# Fitting a nanobody to a Flammeovirga lipoprotein

A protein face that mixes hydrophobic and charged side chains poses a double problem: a binder must cover the nonpolar atoms without stranding the neighbouring charges away from water. The target here, a lipoprotein from Flammeovirga (possibly one domain of it), offered such a surface, built mostly from strands.

Target sequence: MNCRFLFYTLLSLITISLFTTCSDDEHQMVFEKIITSEPTLVENGEIIQFVDSTVLKLNIEEEKVFGEFDWNTSNTERISGKLIGTIHDNVIKAICSYEQGGSLIREEKVIKLGKNFAHFRIGGKMKLQDGVYLYSSNDENVEYGAKIPRKF

Starting nanobody: QVQLQESGGGLVQAGGSLRLSCTASGRTDGIFVMGWFRQAPGKDREFVAAIDWFSDITDNAGSVKGRFTISRDNAKNTVYLQMNSLKPEDTAVYYCAAEKVEPGRDLNIIIYWGQGTQVTVSS

Folding the sequences together gives this model.
Amino acid sequence: MNCRFLFYTLLSLITISLFTTCSDDEHQMVFEKIITSEPTLVENGEIIQFVDSTVLKLNIEEEKVFGEFDWNTSNTERISGKLIGTIHDNVIKAICSYEQGGSLIREEKVIKLGKNFAHFRIGGKMKLQDGVYLYSSNDENVEYGAKIPRKF
Amino acid sequence: QVQLQESGGGLVQAGGSLRLSCTASGRTDGIFVMGWFRQAPGKDREFVAAIDWFSDITDNAGSVKGRFTISRDNAKNTVYLQMNSLKPEDTAVYYCAAEKVEPGRDLNIIIYWGQGTQVTVSS
């Protein structure tokens, strides 16, 4: 357990920093990829820059996976979801739950972990089963998208 | 294993209110939806309401929309069903349900059920 003792006193002459903080995120992995366009000056004098941001946070305990997925682009509705699932042979299969257009969406995400990156399965047929969109195809021919570098 | 324990059922006059509770115990990590179903005598079990375990998004059957409100308290592993403006046709055994992801090579979703609590609405 990598806890740092951090204790603050707001009195001007004494800095005493001692309290045990144990972050629940101590073993959390964070993957982040931010893609930006060159800034563009538009006719009304504004400067616009397209941003495509992906943040994936994962906590893995034995075979269990809990996480957060945030995908924000300049052109689409932001997806901010919770992940719950399992990991086997560095492949995560999880239900991602998020709101889109006022409706709750639950869909399977397949994530392959490398040493210093993660990437999502792309493509494949899905079907609705018990309120969750699940992949219906065999995993042997799975294609993965862009690598998302690990930050922490 | 997950155990679901309902409480709060009983006899109430038409127009009255009742609040059901359901507490999950055991291996509750992996639950992602909790909700309520009901079964009246001689009828099939029917969906009543559900709530996402990670947000406040809910779904209600049309027959109870506007009268029943589902809510959650994750710290207590508990879901609540506030039932207002009760009608005799709401009389049923109310079952708590939870959907859970179980560990495994593939994504495995299991539904757990409570034993039920009787709600009786007199005219």

All structures and outcomes below were computed, and none was tested experimentally. Residues are numbered sequentially along each chain, not by an antibody scheme. Each mutant was made from the incumbent, the best design so far. The first incumbent was the starting nanobody, which could not be placed on the target with confidence.

## Mutant 1

When introduced into the binder, valine 33 to alanine in CDR1 and glycine 104 to threonine in CDR3 impaired predicted binding. Neither parent nor mutant had a reliable pose, so no contact explained the loss.

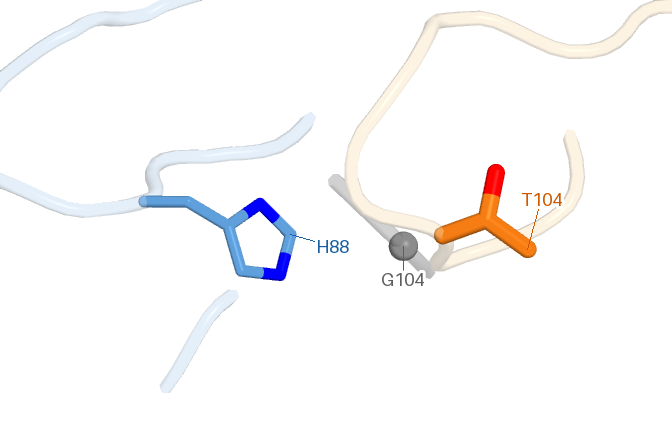
Glycine 104 to threonine near target His88, with the old side chain gray, the new one orange and target residues blue. These views use one predicted model apiece and draw its polar contacts as dashes; the text goes by what most predictions agree on, which may be fewer bonds.

## Mutant 2

The binder was modified through arginine 105 to tyrosine and leucine 107 to histidine, and its predicted affinity fell. CDR3 gave up a positive charge and an aliphatic side chain, but its placement stayed too uncertain to say which mattered.

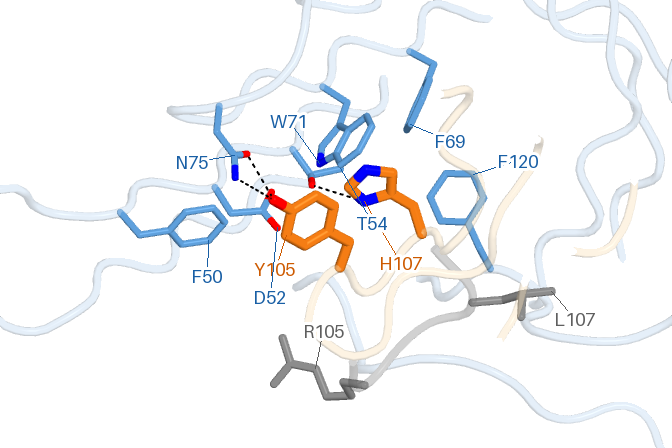
Arginine 105 to tyrosine and leucine 107 to histidine, with the old binder laid onto the new pose near target Phe50, Phe69 and Trp71.

## Mutant 3

Per the model, isoleucine 57 to glutamine probably did not alter affinity. The new CDR2 amide lay against target Glu99 and hydrogen-bonded to it. That bond may only have repaid the cost of taking both groups out of water. The substitution was not kept.

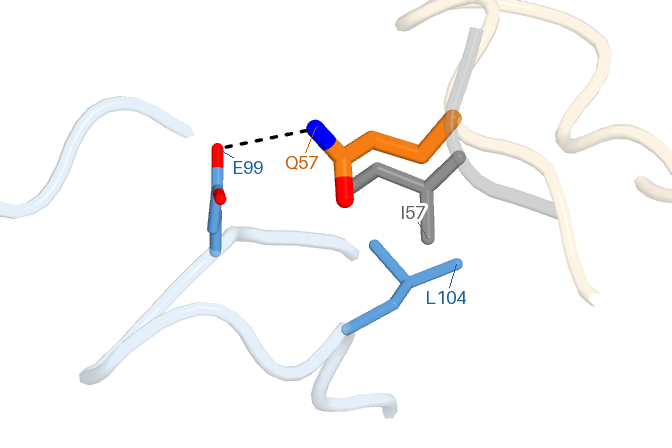
Isoleucine 57 to glutamine beside target Glu99 and Leu104.

## Mutant 4

With glutamate 102 to aspartate introduced, the computed affinity fell. This CDR3 side chain kept its charge and lost one methylene. Without a trustworthy pose, the cause remained unknown.

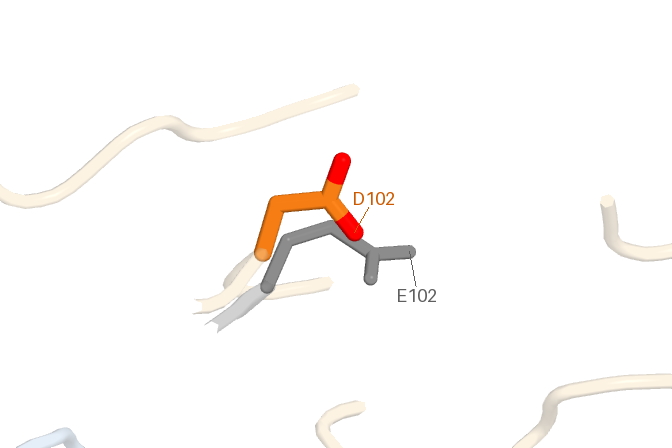
Glutamate 102 to aspartate, with no target residue near enough to draw.

## Mutant 5

When introduced together, phenylalanine 54 to proline in CDR2 and arginine 105 to lysine in CDR3 had essentially no effect on predicted binding. The complex remained poorly defined, and the substitutions could have been neutral or have offset each other. The starting nanobody stayed the incumbent.

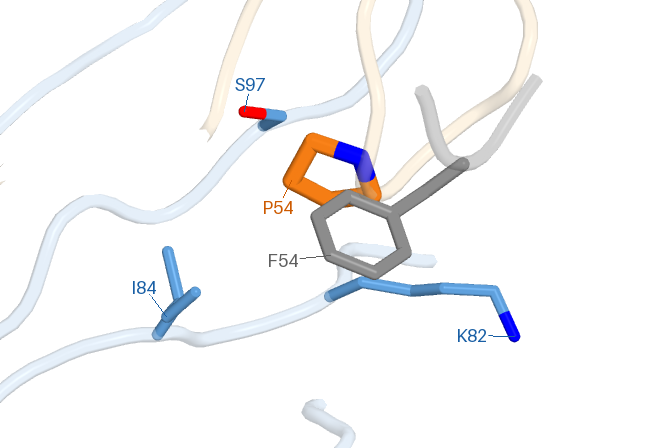
Phenylalanine 54 to proline near target Lys82, Ile84 and Ser97.

## Mutant 6

The binder was altered through isoleucine 31 to alanine in CDR1 and glycine 104 to serine in CDR3, and its modelled affinity dropped. No dependable contacts emerged. Both mutants that replaced binder Gly104 had lost ground, perhaps because the loop needed glycine's backbone freedom, though each carried a second substitution.

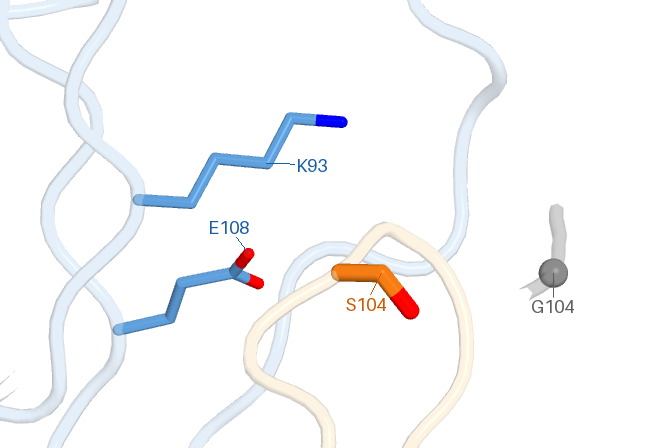
Glycine 104 to serine, with the old binder laid onto the new pose near target Lys93 and Glu108.

## Mutant 7

Per the model, phenylalanine 54 to leucine probably boosted affinity. The nanobody now took a definite pose, with Leu54 of CDR2 resting against target Lys82, Ile84 and Ser97. A smaller, branched side chain plausibly fitted the isoleucine and the lysine's hydrocarbon stem better than a flat ring did. This mutant became the incumbent.

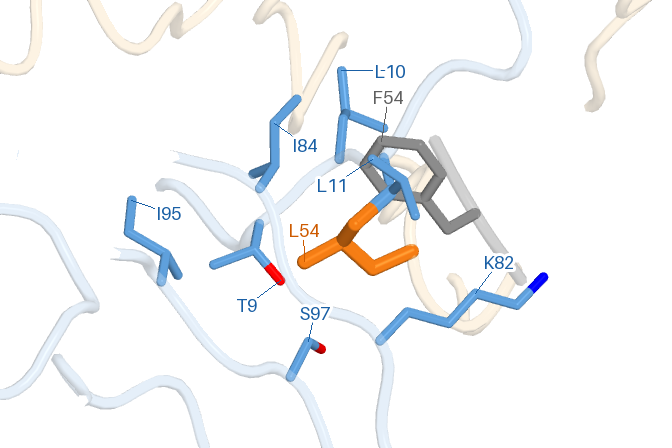
Phenylalanine 54 to leucine, with the old binder laid onto the new pose near target Lys82, Ile84 and Ser97.

## Mutant 8

With leucine 107 to arginine introduced, predicted affinity fell sharply. Leu107 in CDR3 had nestled against target Lys93, Ala94, Ile95 and Glu108, whereas the mutant could not be placed reliably. Arginine might have paired with that glutamate, but a long cation beside a lysine and over nonpolar surface was apparently too costly.

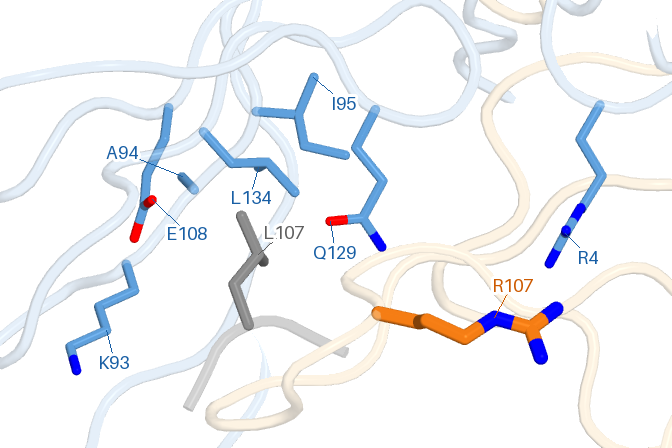
Leucine 107 to arginine, with the mutant laid onto the earlier pose near target Lys93, Ala94, Ile95 and Glu108.

## Mutant 9

When introduced into the incumbent, phenylalanine 32 to tryptophan and leucine 54 to tyrosine severely impaired predicted binding. Phe32 in CDR1 had covered target Ile95, Arg106 and Val132, while binder Leu54 had occupied the patch around target Ile84. With both enlarged, the pose became uncertain. Crowding was a plausible cause, consistent with leucine's earlier advantage over phenylalanine, but either position could have been responsible.

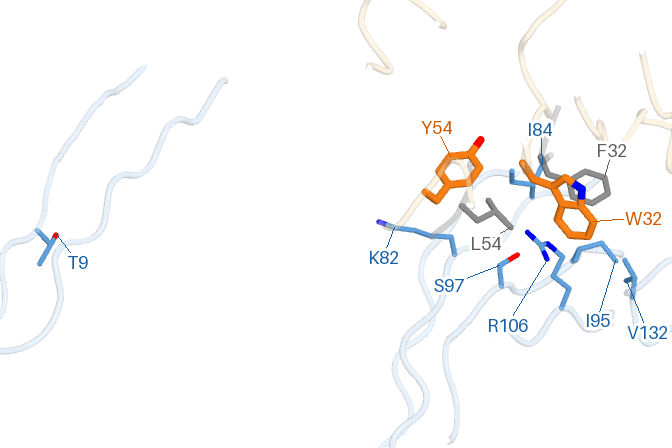
Phenylalanine 32 to tryptophan and leucine 54 to tyrosine among target Lys82, Ile84, Ile95, Arg106 and Val132.

## Mutant 10

CDR3 was modified through arginine 105 to lysine and isoleucine 109 to proline, and the expected affinity rose. Binder Lys105 leaned on target His88, as the arginine had. Binder Pro109 retained contact with target Ile95 and Leu134 but lost Val132. The pose shifted, bringing binder Asp106 near the similarly charged target Asp139. These contacts did not explain the gain. Both substitutions joined Leu54 in the new incumbent.

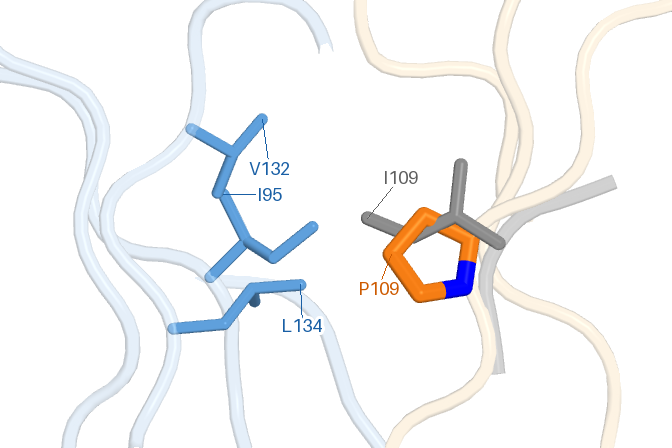
Isoleucine 109 to proline beside target Ile95, Val132 and Leu134.

## Mutant 11

Per the model, aspartate 29 to isoleucine with aspartate 106 to asparagine probably lowered affinity greatly. Asp29 in CDR1 had formed a salt bridge with target Lys64, and Asp106 in CDR3 another with target Lys93. The mutant had no settled placement. Losing those charge pairs presumably outweighed any relief of repulsion near target Asp139.

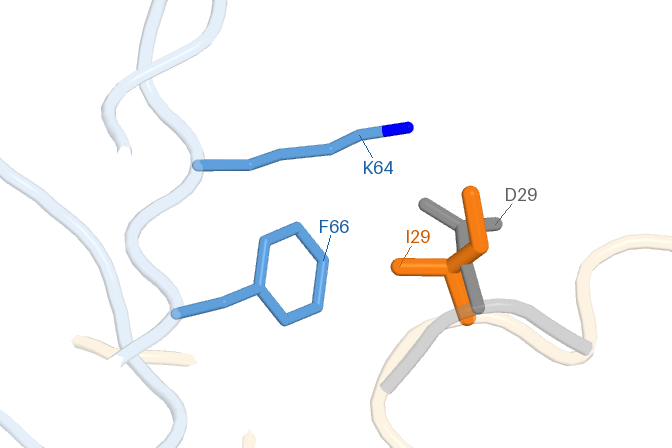
Aspartate 29 to isoleucine, with the mutant laid onto the earlier pose near target Lys64 and Phe66.

## Mutant 12

With aspartate 52 to glycine introduced, computed affinity fell steeply. Asp52 in CDR2 had hydrogen-bonded to target Ser97, lain against target Leu104 and formed a salt bridge with target Arg106. The mutant adopted a different pose, in which Gly52 only grazed target Asn75. This single substitution suggested that the carboxylate helped set the nanobody's orientation, although glycine may also have loosened the loop.

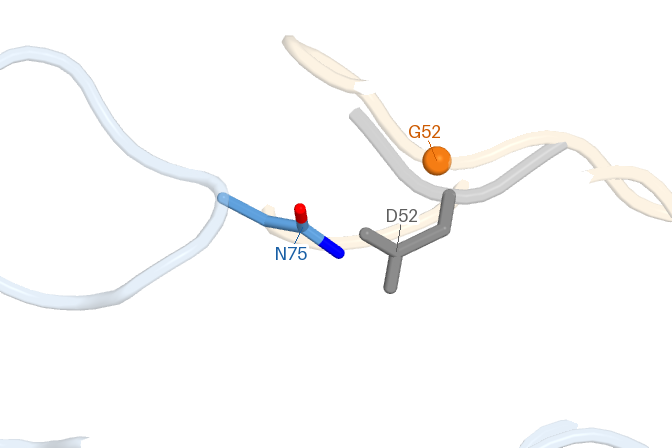
Aspartate 52 to glycine, with the old binder laid onto the new pose near target Asn75.

## Mutant 13

When introduced together, glycine 30 to threonine and proline 109 to isoleucine improved predicted binding. Gly30 in CDR1 had merely brushed target Ile84, whereas Thr30 sat against target Lys64, Phe66 and Ile84. The restored binder Ile109 regained target Val132 alongside Ile95 and Leu134.

Elsewhere, binder Val101 reached target Gly85 and binder Pro103 reached target Lys64. Binder Asp106 moved clear of target Asp139, although binder Asp29 approached another acid, target Glu61. Fuller packing by both loops probably helped, but neither substitution could be credited alone. This mutant became the incumbent, retaining Leu54 and Lys105.

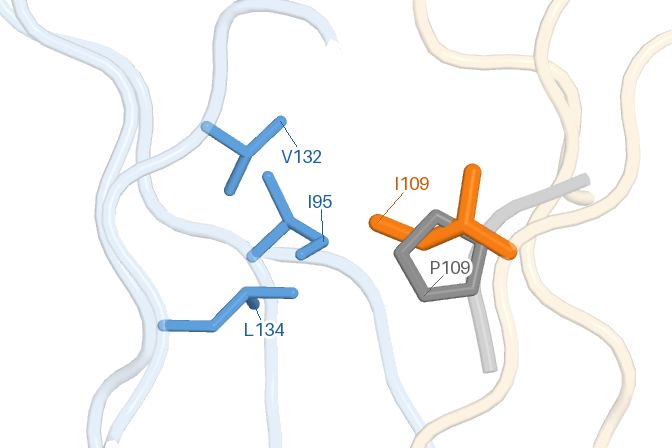
Proline 109 to isoleucine beside target Ile95, Val132 and Leu134.

## Mutant 14

CDR1 was modified through valine 33 to tryptophan, and modelled affinity dropped heavily. Both side chains touched target Arg106. Binder Leu54 gained contact with target Leu83, binder Pro103 lost target Lys64, and binder Asp29 drew away from target Glu61. These mixed changes did not account for so large a loss. The bulky indole may have strained the fit around the arginine.

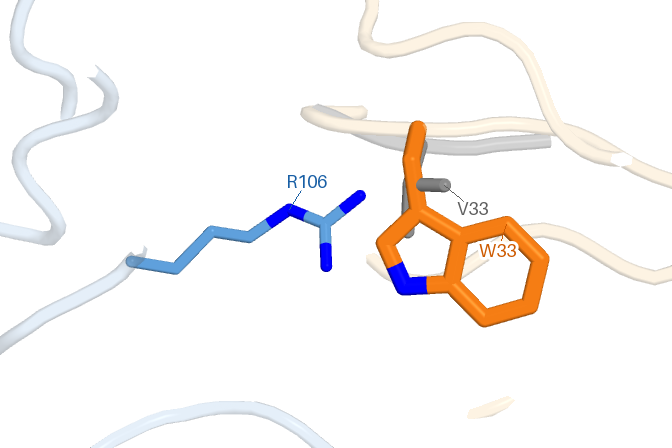
Valine 33 to tryptophan against target Arg106.

## Mutant 15

Per the model, aspartate 52 to tyrosine with isoleucine 57 to tyrosine probably lowered affinity by a wide margin. Binder Ile57 had rested on target Glu99 and Leu104, next to the polar network of binder Asp52. With two new rings in CDR2, no credible pose remained. Since both glycine and tyrosine at position 52 accompanied large losses, the missing carboxylate was the simplest shared explanation, though Tyr57 could have contributed.

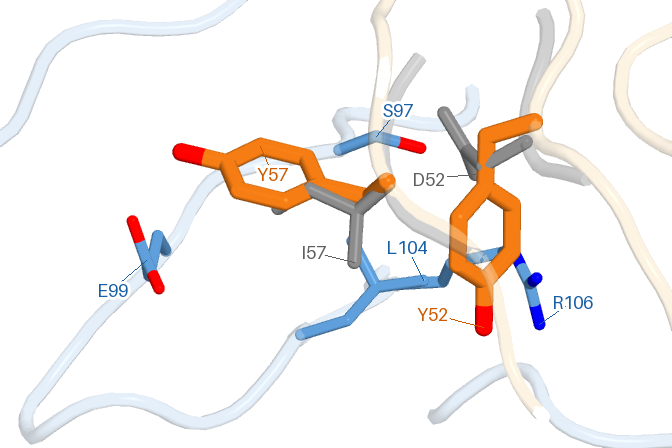
Aspartate 52 to tyrosine and isoleucine 57 to tyrosine, with the mutant laid onto the earlier pose near target Ser97, Glu99, Leu104 and Arg106.

## Mutant 16

With proline 103 to isoleucine and aspartate 106 to asparagine introduced into CDR3, predicted affinity fell sharply. Binder Ile103 kept the proline's contacts with target Glu63 and Lys64 and added Thr86. Binder Asn106 made a hydrogen bond to target Lys93 in place of the salt bridge. Binder Val101 lost target Gly85, and binder Asp29 moved away from target Glu61.

Both mutants carrying Asn106 fared badly, which pointed to the charge, although that substitution was never isolated and removing proline could also have slackened the loop. The incumbent stood.

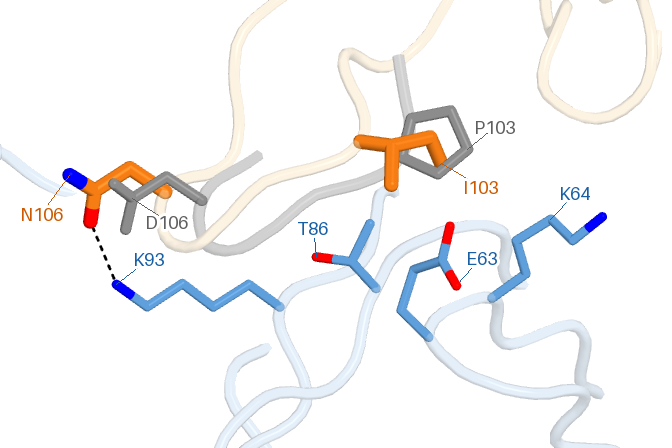
Proline 103 to isoleucine and aspartate 106 to asparagine near target Glu63, Lys64, Thr86 and Lys93.

## The final design

Mutant 13 was the best overall. It differed from the start by glycine 30 to threonine, phenylalanine 54 to leucine and arginine 105 to lysine. Its predicted binding was far better than the starting nanobody's, and its interface was modelled with moderate confidence.

Final sequence: QVQLQESGGGLVQAGGSLRLSCTASGRTDTIFVMGWFRQAPGKDREFVAAIDWLSDITDNAGSVKGRFTISRDNAKNTVYLQMNSLKPEDTAVYYCAAEKVEPGKDLNIIIYWGQGTQVTVSS

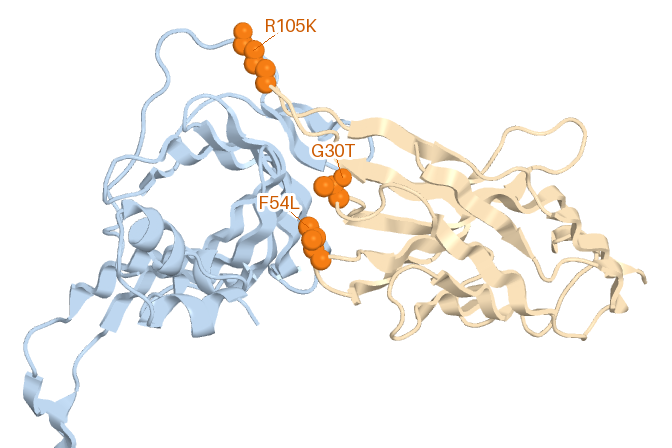
The final complex, with the target pale blue, the binder pale orange and the side chains that differ from the start as orange spheres.

## What this target wants from a binder

The predictions favored acidic side chains facing the target's cations. The clearest case was binder Asp52 against target Arg106 and Ser97. Binder Asp29 against target Lys64 and binder Asp106 against target Lys93 had support only from paired substitutions.

For packing, they favored medium-sized aliphatic residues: binder Leu54 beside target Ile84, and binder Leu107 over target Ala94 and Ile95. The best design also covered nonpolar surface with Thr30, Phe32 and Ile109, and its Gly104 made a backbone hydrogen bond to target Thr86, though their separate contributions were unresolved.

The predictions disfavored tryptophan at binder position 33, an aromatic ring at 54, arginine at 107 and removal of the acid at 52. Overall, they favored a close fit from modestly sized side chains, with the salt bridges left intact.